# Nanobody mutations against a betaproteobacterial SCP domain-containing protein

Target, an SCP domain-containing protein from Betaproteobacteria: MICITSLPALRRAALPWLAAVLLGCGGGGDSAPPPQGTDSADTPAPTAPAATATCGLPDFSASVMARVNQWRASGANCGSQGVFAAAPPLVWNNLLTQAAAGHSQDMATHDFFSHTSLDGRALAQRIDAAGYAWSGIGENIAAGQTTVNQVVDGWIASPGHCANIMNPGFVDIGVACVPGSASASYRSYWTMDLARPR

Starting nanobody, numbered sequentially along the chain: EVQLVESGGGLVQAGGSLRLSCAASGSISIILIMGWYRQAPGKQRVVVASISFGGGTYYSNSVKGRFTISRDNAKNTVYLQMNSLKPEDTAVYYCWLEDEDAKNYWGQGTQVTVSS

The two are predicted to dock like this:
């Protein structure tokens, strides 16, 4: 029996849409996060400016906020994560957008797709480095989508990503998109960071 | 349940080489990123090298040019070739991975000791 889950090419093609899940730092997760820190000789990766991490899409923050808060206003069925009632609108946050832009730039530059940076930083370290004081955090990532509605609706269609967007405990949001180079695995790298302030 | 099995550690003289390997087994999804961390006595565990599903690599500055990471996606196995070893490379080396569901798994660690 040939299972879809055992086909390397199919799984690679599907990976960009399904490879984004919540990382929680504030009290646990399903397994221990990687240790923070790098060797003292390491230089941090360059960070893309938040204002330019839009993949050239017009009205980027307004478009993201309109679609995300449309879902939060209506509620959503997050499949295996259950049905979520309407939640208060999220507020755009420049520090979370800076953290998201840095991660999307890192994924595009170094050709990886993961919540953990190749240099070992987890979401918490990236948000801390941006200067946001949090009590809860979450992240969705995607790669290859070309419009805001495509990526947001794709996340809503995925139970774990949907639960992040619909979580009533989150207050602030930042989203970034960085184009892939000609040699990168994907045309675009998206990061959505969600947080509750301390 | 996912298990990581490390091998290849040991004692080596400065200037020598070792090759670490780590195989992931059990009910595991696509592995997005695999890597090696190390923890020297009295220090925090830090990243040494990592490799993405698509082959993108990272090396800490202290090992760049001396260590090479590779992976075999069909076997869910990651390798670390460590050349030109120095006494400061002495540490417990931990295999680590993140799967497509953002779950993280750690090996039990393998000791690498580089004598001067």
């Amino acid at each position: 029996m040939i299972c879809i889950t055992s086909l390397p090419a199919l799984r690679r093609a599907a990976l960009p849409w399904l490879a984004a899940v919540l990382l929680g730092c504030g009290g646990g997760g399903d397994s221990a996060p990687p240790p923070q820190g790098t060797d003292s000789a390491d230089t941090p990766a360059p960070t893309a400016p938040a204002a330019t991490a839009t993949c050239g899409l017009p009205d980027f923050s307004a478009s993201v906020m309109a679609r995300v808060n449309q879902w939060r206003a209506s509620g959503a069925n997050c499949g295996s994560q259950g049905v979520f009632a309407a939640a208060p609108p999220l507020v755009w946050n420049n520090l979370l957008t800076q953290a998201a832009a840095g991660h999307s730039q890192d994924m595009a530059t170094h050709d990886f797709f993961s919540h953990t940076s190749l240099d070992g930083r987890a979401l918490a370290q990236r948000i801390d480095a941006a200067g946001y004081a949090w009590s809860g955090i979450g992240e969705n990532i995607a790669a290859g989508q070309t419009t805001v509605n495509q990526v947001v609706d794709g996340w809503i269609a995925s139970p774990g990503h949907c639960a992040n967007i619909m979580n009533p405990g989150f207050v602030d949001i930042g989203v970034a998109c960085v184009p892939g180079s000609a040699s990168a695995s994907y045309r675009s790298y998206w990061t959505m960071d969600l947080a509750r302030p301390r | 349940e996912v298990q990581l099995v490390e091998s290849g550690g040991g004692l080596v003289q400065a200037g020598g080489s070792l090759r670490l390997s780590c195989a992931a087994s059990g009910s595991i999804s696509i592995i997005l990123i695999m890597g090696w961390y190390r923890q020297a006595p009295g220090k925090q565990r830090v990243v040494v090298a990592s490799i993405s599903f698509g082959g993108g690599t990272y090396y800490s500055n202290s090992v760049k040019g001396r260590f090479t990471i590779s992976r075999d996606n069909a076997k869910n196995t990651v390798y670390l070739q460590m050349n030109s070893l120095k006494p400061e490379d002495t540490a417990v080396y931990y295999c680590w991975l993140e799967d497509e569901d953002a779950k993280n798994y750690w090996g039990q660690g393998t000791q690498v000791t580089v004598s001067s």

All structures were modelled, and every effect on binding was predicted from those models rather than measured.

## Across the three CDR loops

For binding to the target, Phe53Trp in CDR2 was predicted to be detrimental. Phe53 had rested against target Arg12, whereas the tryptophan candidate could not be placed with confidence. The larger ring may have been hard to accommodate. The starting design remained the current lead.

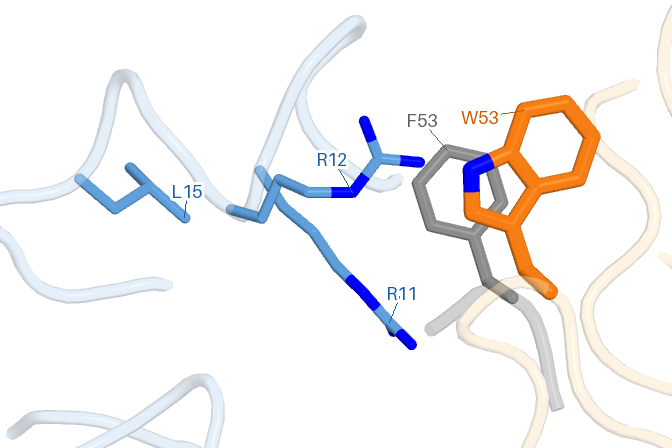
Phe53Trp near target Arg11, Arg12 and Leu15, with the old side chain in gray, the new one in orange and target residues in blue. Throughout, dashed lines are the polar contacts of just the one model drawn; only those that persist from model to model count as bonds in the text.

The predicted effect of Ser52Leu on affinity was strongly detrimental. This CDR2 serine had hydrogen-bonded to the backbone of target Asp111 and lain against Phe112. With leucine, which is bulkier and has no hydroxyl, no reliable complex emerged.

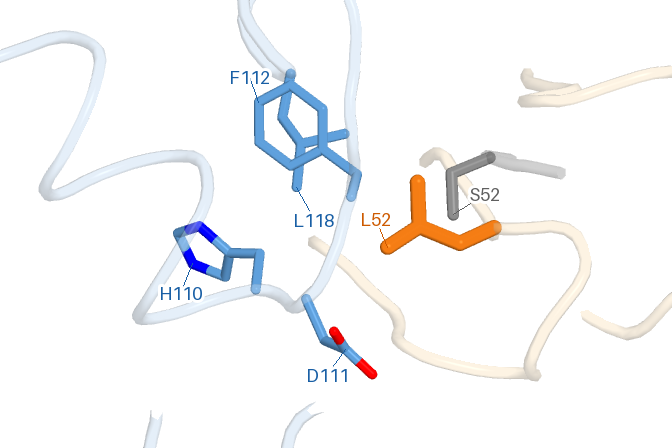
Ser52Leu beside target His110, Asp111, Phe112 and Leu118.

The Asn104Leu candidate, mutated in CDR3, was modelled as a worse binder than the current lead. Asn104 had only grazed target Ala32, Pro34 and Thr116, and such light contacts did not explain why the leucine version lacked a dependable pose.

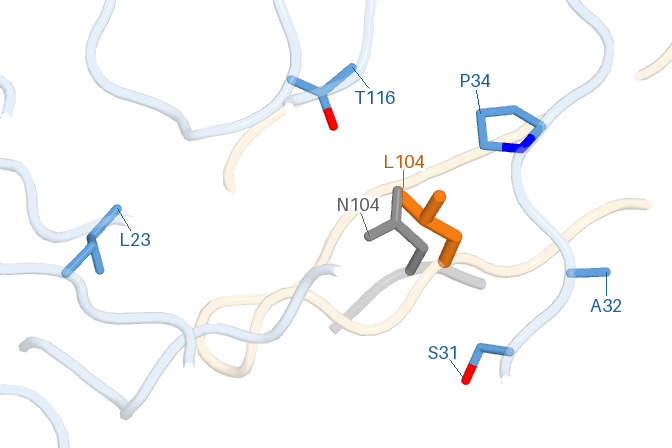
Asn104Leu with target Leu23, Ser31, Ala32, Pro34 and Thr116.

On this prediction, Phe53Leu made binding stronger, and it became the current lead. Leucine gave up the contact with target Arg12 without finding a lasting replacement, and binder Ile30 lost its contact with target Arg11. No new contact accounted for the gain, though together with the tryptophan result it suggested that less bulk suited this position.

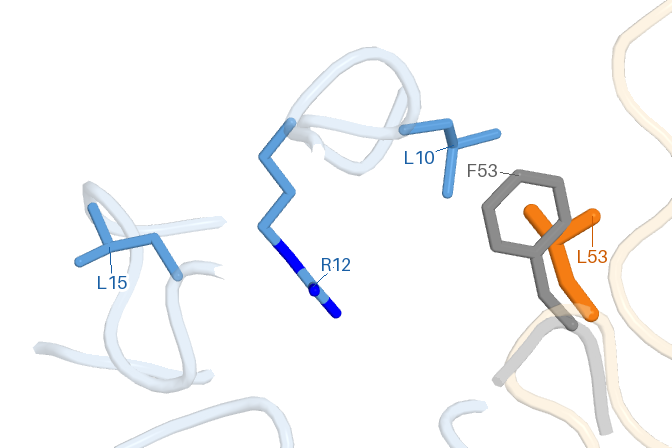
Phe53Leu near target Leu10, Arg12 and Leu15.

Ser29Gly in CDR1 was evaluated next, and the computed call was unfavorable. Neither residue had a consistent contact with the target, and binder Glu98 even gained a hydrogen bond to target Ser114. The contacts left the decline unexplained, although glycine may have loosened the loop.

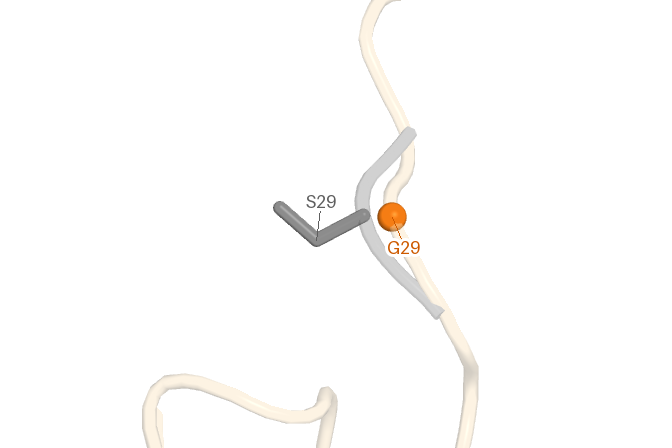
Ser29Gly, with no target residue close enough to be drawn.

## The later part of CDR2

With Tyr58Pro, predicted binding got much worse. Tyr58 had hydrogen-bonded to target Asp42 and packed against Asp42, Leu118 and Asp119. The proline candidate had no trustworthy placement, plausibly because it lost the aromatic ring and hydroxyl while also constraining the backbone.

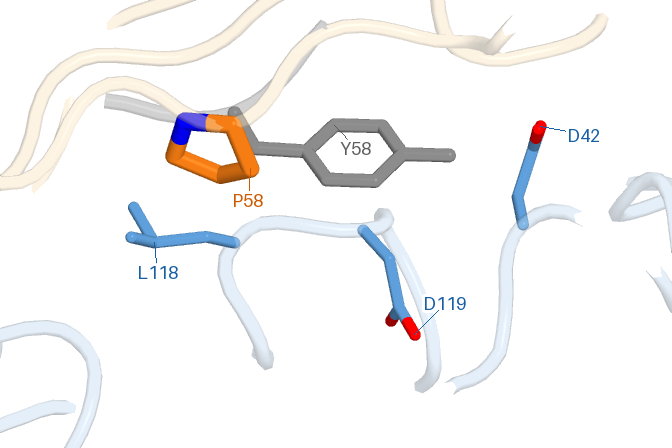
Tyr58Pro laid onto the earlier design's pose, with target Asp42, Leu118 and Asp119.

Tyr58His was also predicted to be highly detrimental to binding, and its pose was likewise uncertain. Histidine is aromatic and can form hydrogen bonds, but it is shorter than tyrosine. Both results suggested that tyrosine's full reach was needed to bond with target Asp42 while covering Leu118 and Asp119.

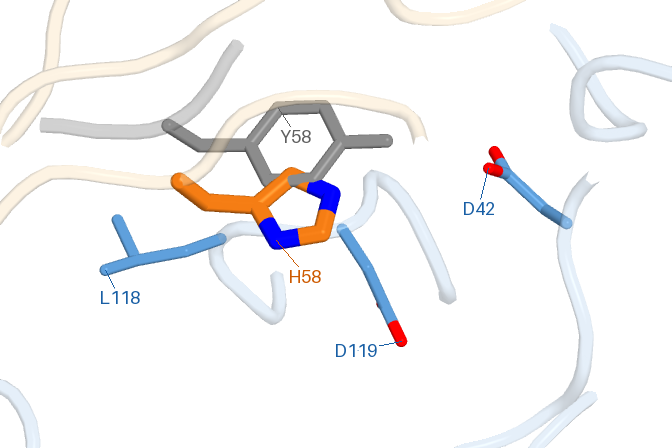
Tyr58His beside target Asp42, Leu118 and Asp119.

The expected effect of Gly56Ser on affinity was strongly beneficial, and it joined Phe53Leu in the current lead. Glycine had only brushed target His110, Asp111 and Leu118, whereas serine hydrogen-bonded to the backbone of His110 and Asp111. Binder Ser52 lost its own bond to Asp111, but the short polar side chain at 56 apparently more than made up for it.

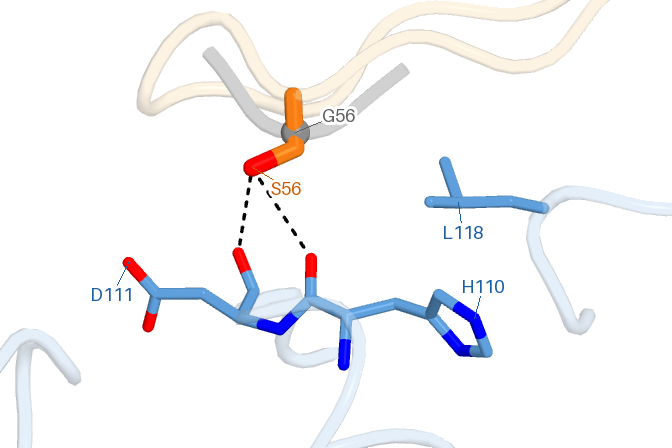
Gly56Ser with target His110, Asp111 and Leu118.

## CDR1 and the middle of CDR3

The CDR1 candidate Ile33Gln was predicted to bind less well than the current lead. Isoleucine had sat against target Ser114 and Leu118. Glutamine kept the Leu118 contact and hydrogen-bonded to Ser114 and the Thr116 backbone. However, binder Ser50 lost its packing against target Leu118, and binder Ser56 its bond to target Asp111. The new polar contacts seemed not to repay that disturbance.

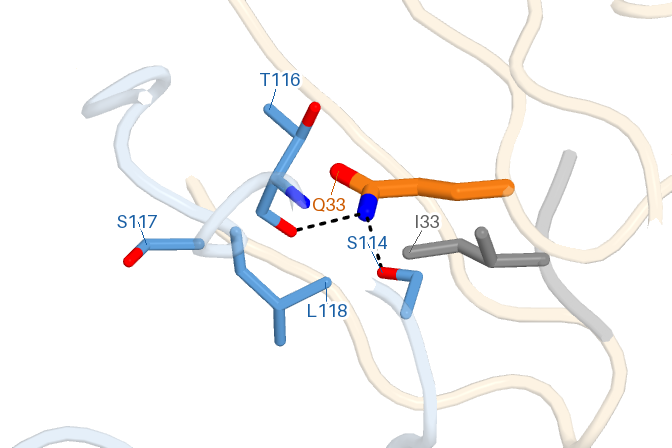
Ile33Gln among target Ser114, Thr116, Ser117 and Leu118.

According to the model, Ala102Arg in CDR3 would make binding much weaker. Alanine had made only glancing contact with target His115, and the arginine candidate yielded no credible complex. Either its length or its charge could have been responsible.

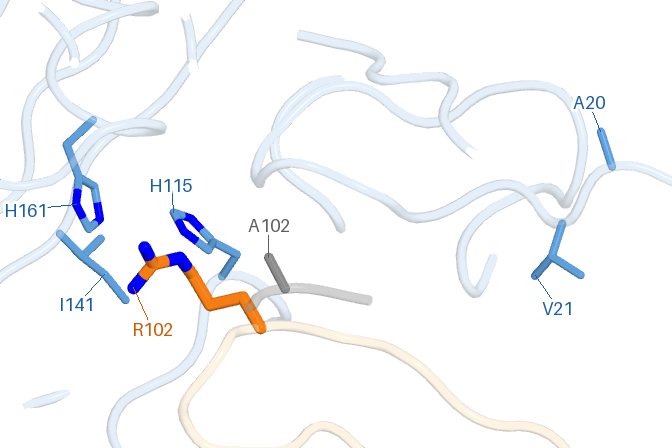
Ala102Arg with target Ala20, Val21, His115, Ile141 and His161.

For Glu98Lys, also in CDR3, the computed verdict was very unfavorable. Glu98 had lain against target His115 and hydrogen-bonded to the backbone of His115 and Thr116, as well as to the Thr116 side chain. A carboxylate can accept bonds from backbone amides and hydroxyls, whereas charged lysine only donates, which probably explained the lack of a convincing pose.

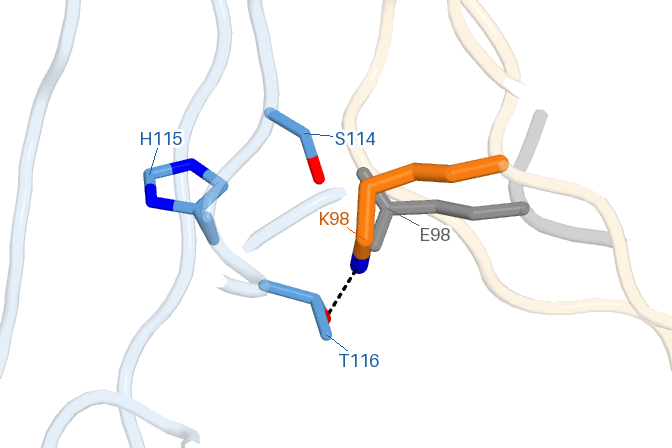
Glu98Lys beside target Ser114, His115 and Thr116.

When it came to Ala102Ile, modelled binding got far worse. Replacing the alanine that skimmed target His115 again left the placement in doubt. Since isoleucine is uncharged, the simplest reading of both mutations at 102 was that larger side chains were poorly tolerated.

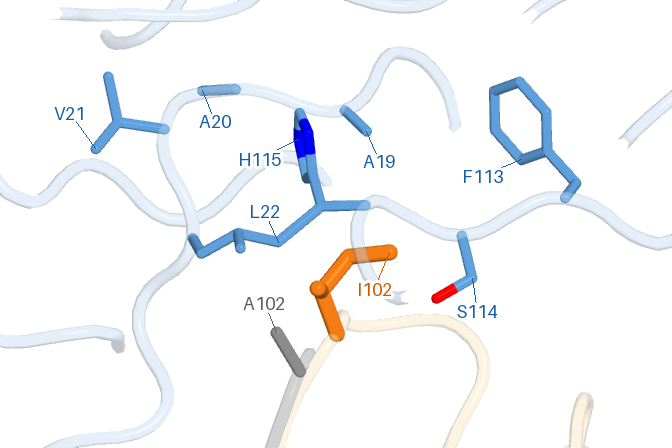
Ala102Ile with target Ala19, Ala20, Val21, Leu22, Phe113, Ser114 and His115.

Asp101Glu in CDR3 was predicted to be about neutral for binding and was not carried forward. Aspartate had no persistent partner on the target, and the longer glutamate just reached Ile4 and Thr5. Keeping the charge at a peripheral position apparently changed little.

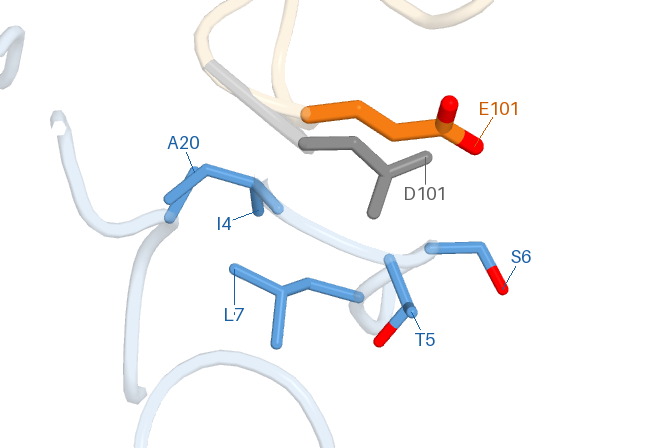
Asp101Glu near target Ile4, Thr5, Ser6, Leu7 and Ala20.

## CDR2 and the base of CDR3

Essentially no effect on affinity was expected from Thr57Ile in CDR2, so threonine stayed. It had lightly touched target Leu118, while isoleucine made no regular contact. Both are branched near the backbone, which may have preserved the local shape.

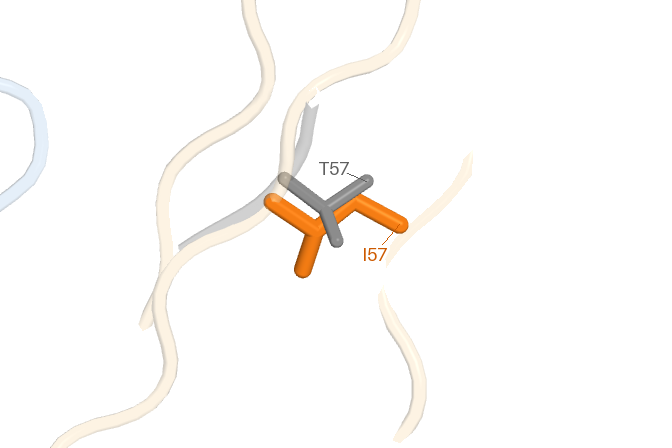
Thr57Ile, with no target residue near enough to be shown.

The Glu98Arg candidate was computed to be a far worse binder than the current lead. Like lysine, arginine could not stand in for glutamate as a hydrogen-bond acceptor at target His115 and Thr116, and no reliable pose was found. The paired results argued against a long, positive side chain here.

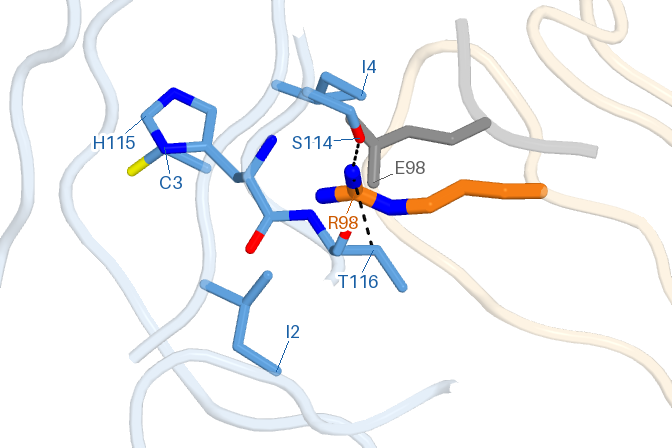
Glu98Arg with target Ile2, Cys3, Ile4, Ser114, His115 and Thr116.

In the prediction, Ser50Ile in CDR2 made binding much weaker. Ser50 had nestled against target Leu118 and hydrogen-bonded to its backbone. Isoleucine might seem a natural partner for leucine, but it removed the hydroxyl and added bulk, either of which could explain why the complex could not be modelled confidently.

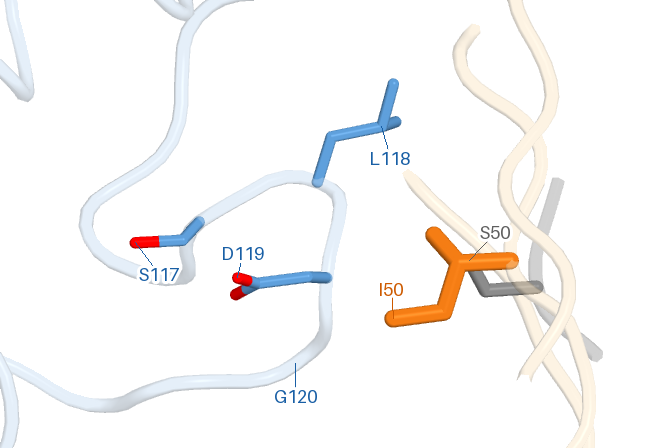
Ser50Ile beside target Ser117, Leu118, Asp119 and Gly120.

Trp96Gln, at the base of CDR3, drew an unfavorable prediction. Tryptophan had pressed against target Thr116, which glutamine scarcely reached. Binder Tyr37 in the framework gained a contact with target Gly120, but this apparently did not compensate for losing the broad indole surface.

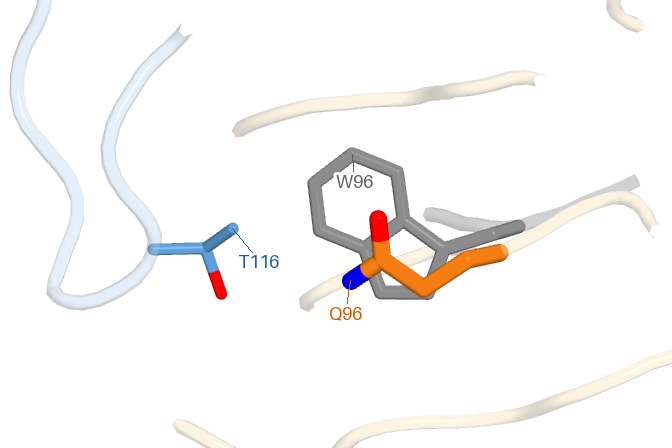
Trp96Gln next to target Thr116.

With Ser56His in CDR2, predicted binding got worse. Histidine leaned against target Asp111 but lacked serine's hydrogen bonds to the His110 and Asp111 backbone. Glycine and histidine had thus both fallen short of serine, suggesting that the site suited a small hydroxyl close to the chain.

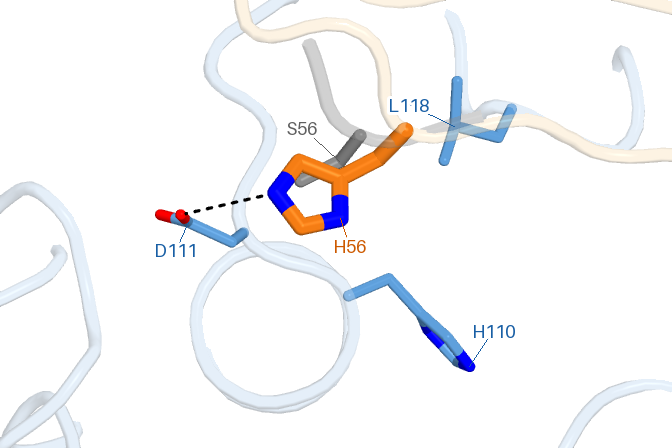
Ser56His with target His110, Asp111 and Leu118.

## What the target wants from a binder

The best design overall was Phe53Leu/Gly56Ser, predicted to bind far better than the starting nanobody and with a confidently modelled interface.

Final sequence: EVQLVESGGGLVQAGGSLRLSCAASGSISIILIMGWYRQAPGKQRVVVASISLGGSTYYSNSVKGRFTISRDNAKNTVYLQMNSLKPEDTAVYYCWLEDEDAKNYWGQGTQVTVSS

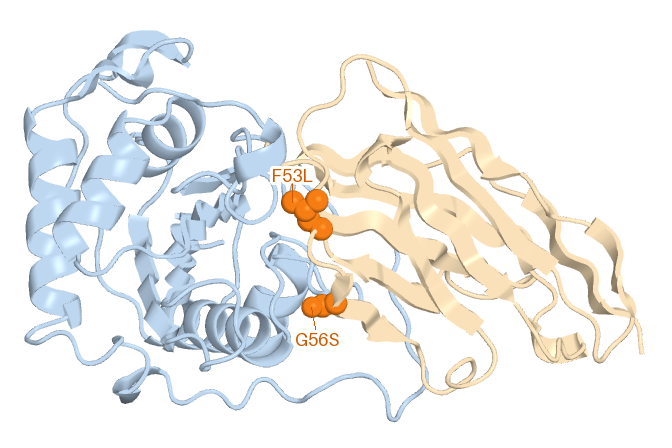
The final complex, with the target in pale blue, the binder in pale orange and the side chains that differ from the start as orange spheres.

The interface centered on the target stretch from His110 to Asp119, mostly loop. There the predictions favored compact polar side chains able to bond to the backbone: binder Ser56 at target His110 and Asp111, binder Ser50 at target Leu118, and binder Glu98 at target His115 and Thr116.

Around these bonds, they favored nonpolar packing from binder Ile33 at target Ser114 and Leu118, and from binder Trp96 at target Thr116. Binder Ser52 was better left small beside target Phe112, and binder Tyr58 linked target Leu118 and Asp119 with Asp42. Further contacts went untested by mutation: binder Leu32 met target Ser114, and framework residues Val46, Val47, Asn61 and Ser62 met target Gly37, Asp119, Asp42 and Asp39, respectively.

The predictions disfavored added bulk at binder positions 50, 52 and 102, histidine at 56, a positive charge at 98, proline or histidine at 58, and glutamine at 33 or 96. At the margins, they preferred leucine to an aromatic ring at 53 and tolerated Thr57Ile and Asp101Glu. They also favored keeping Ser29 and Asn104, so a residue with little target contact was not necessarily free to change.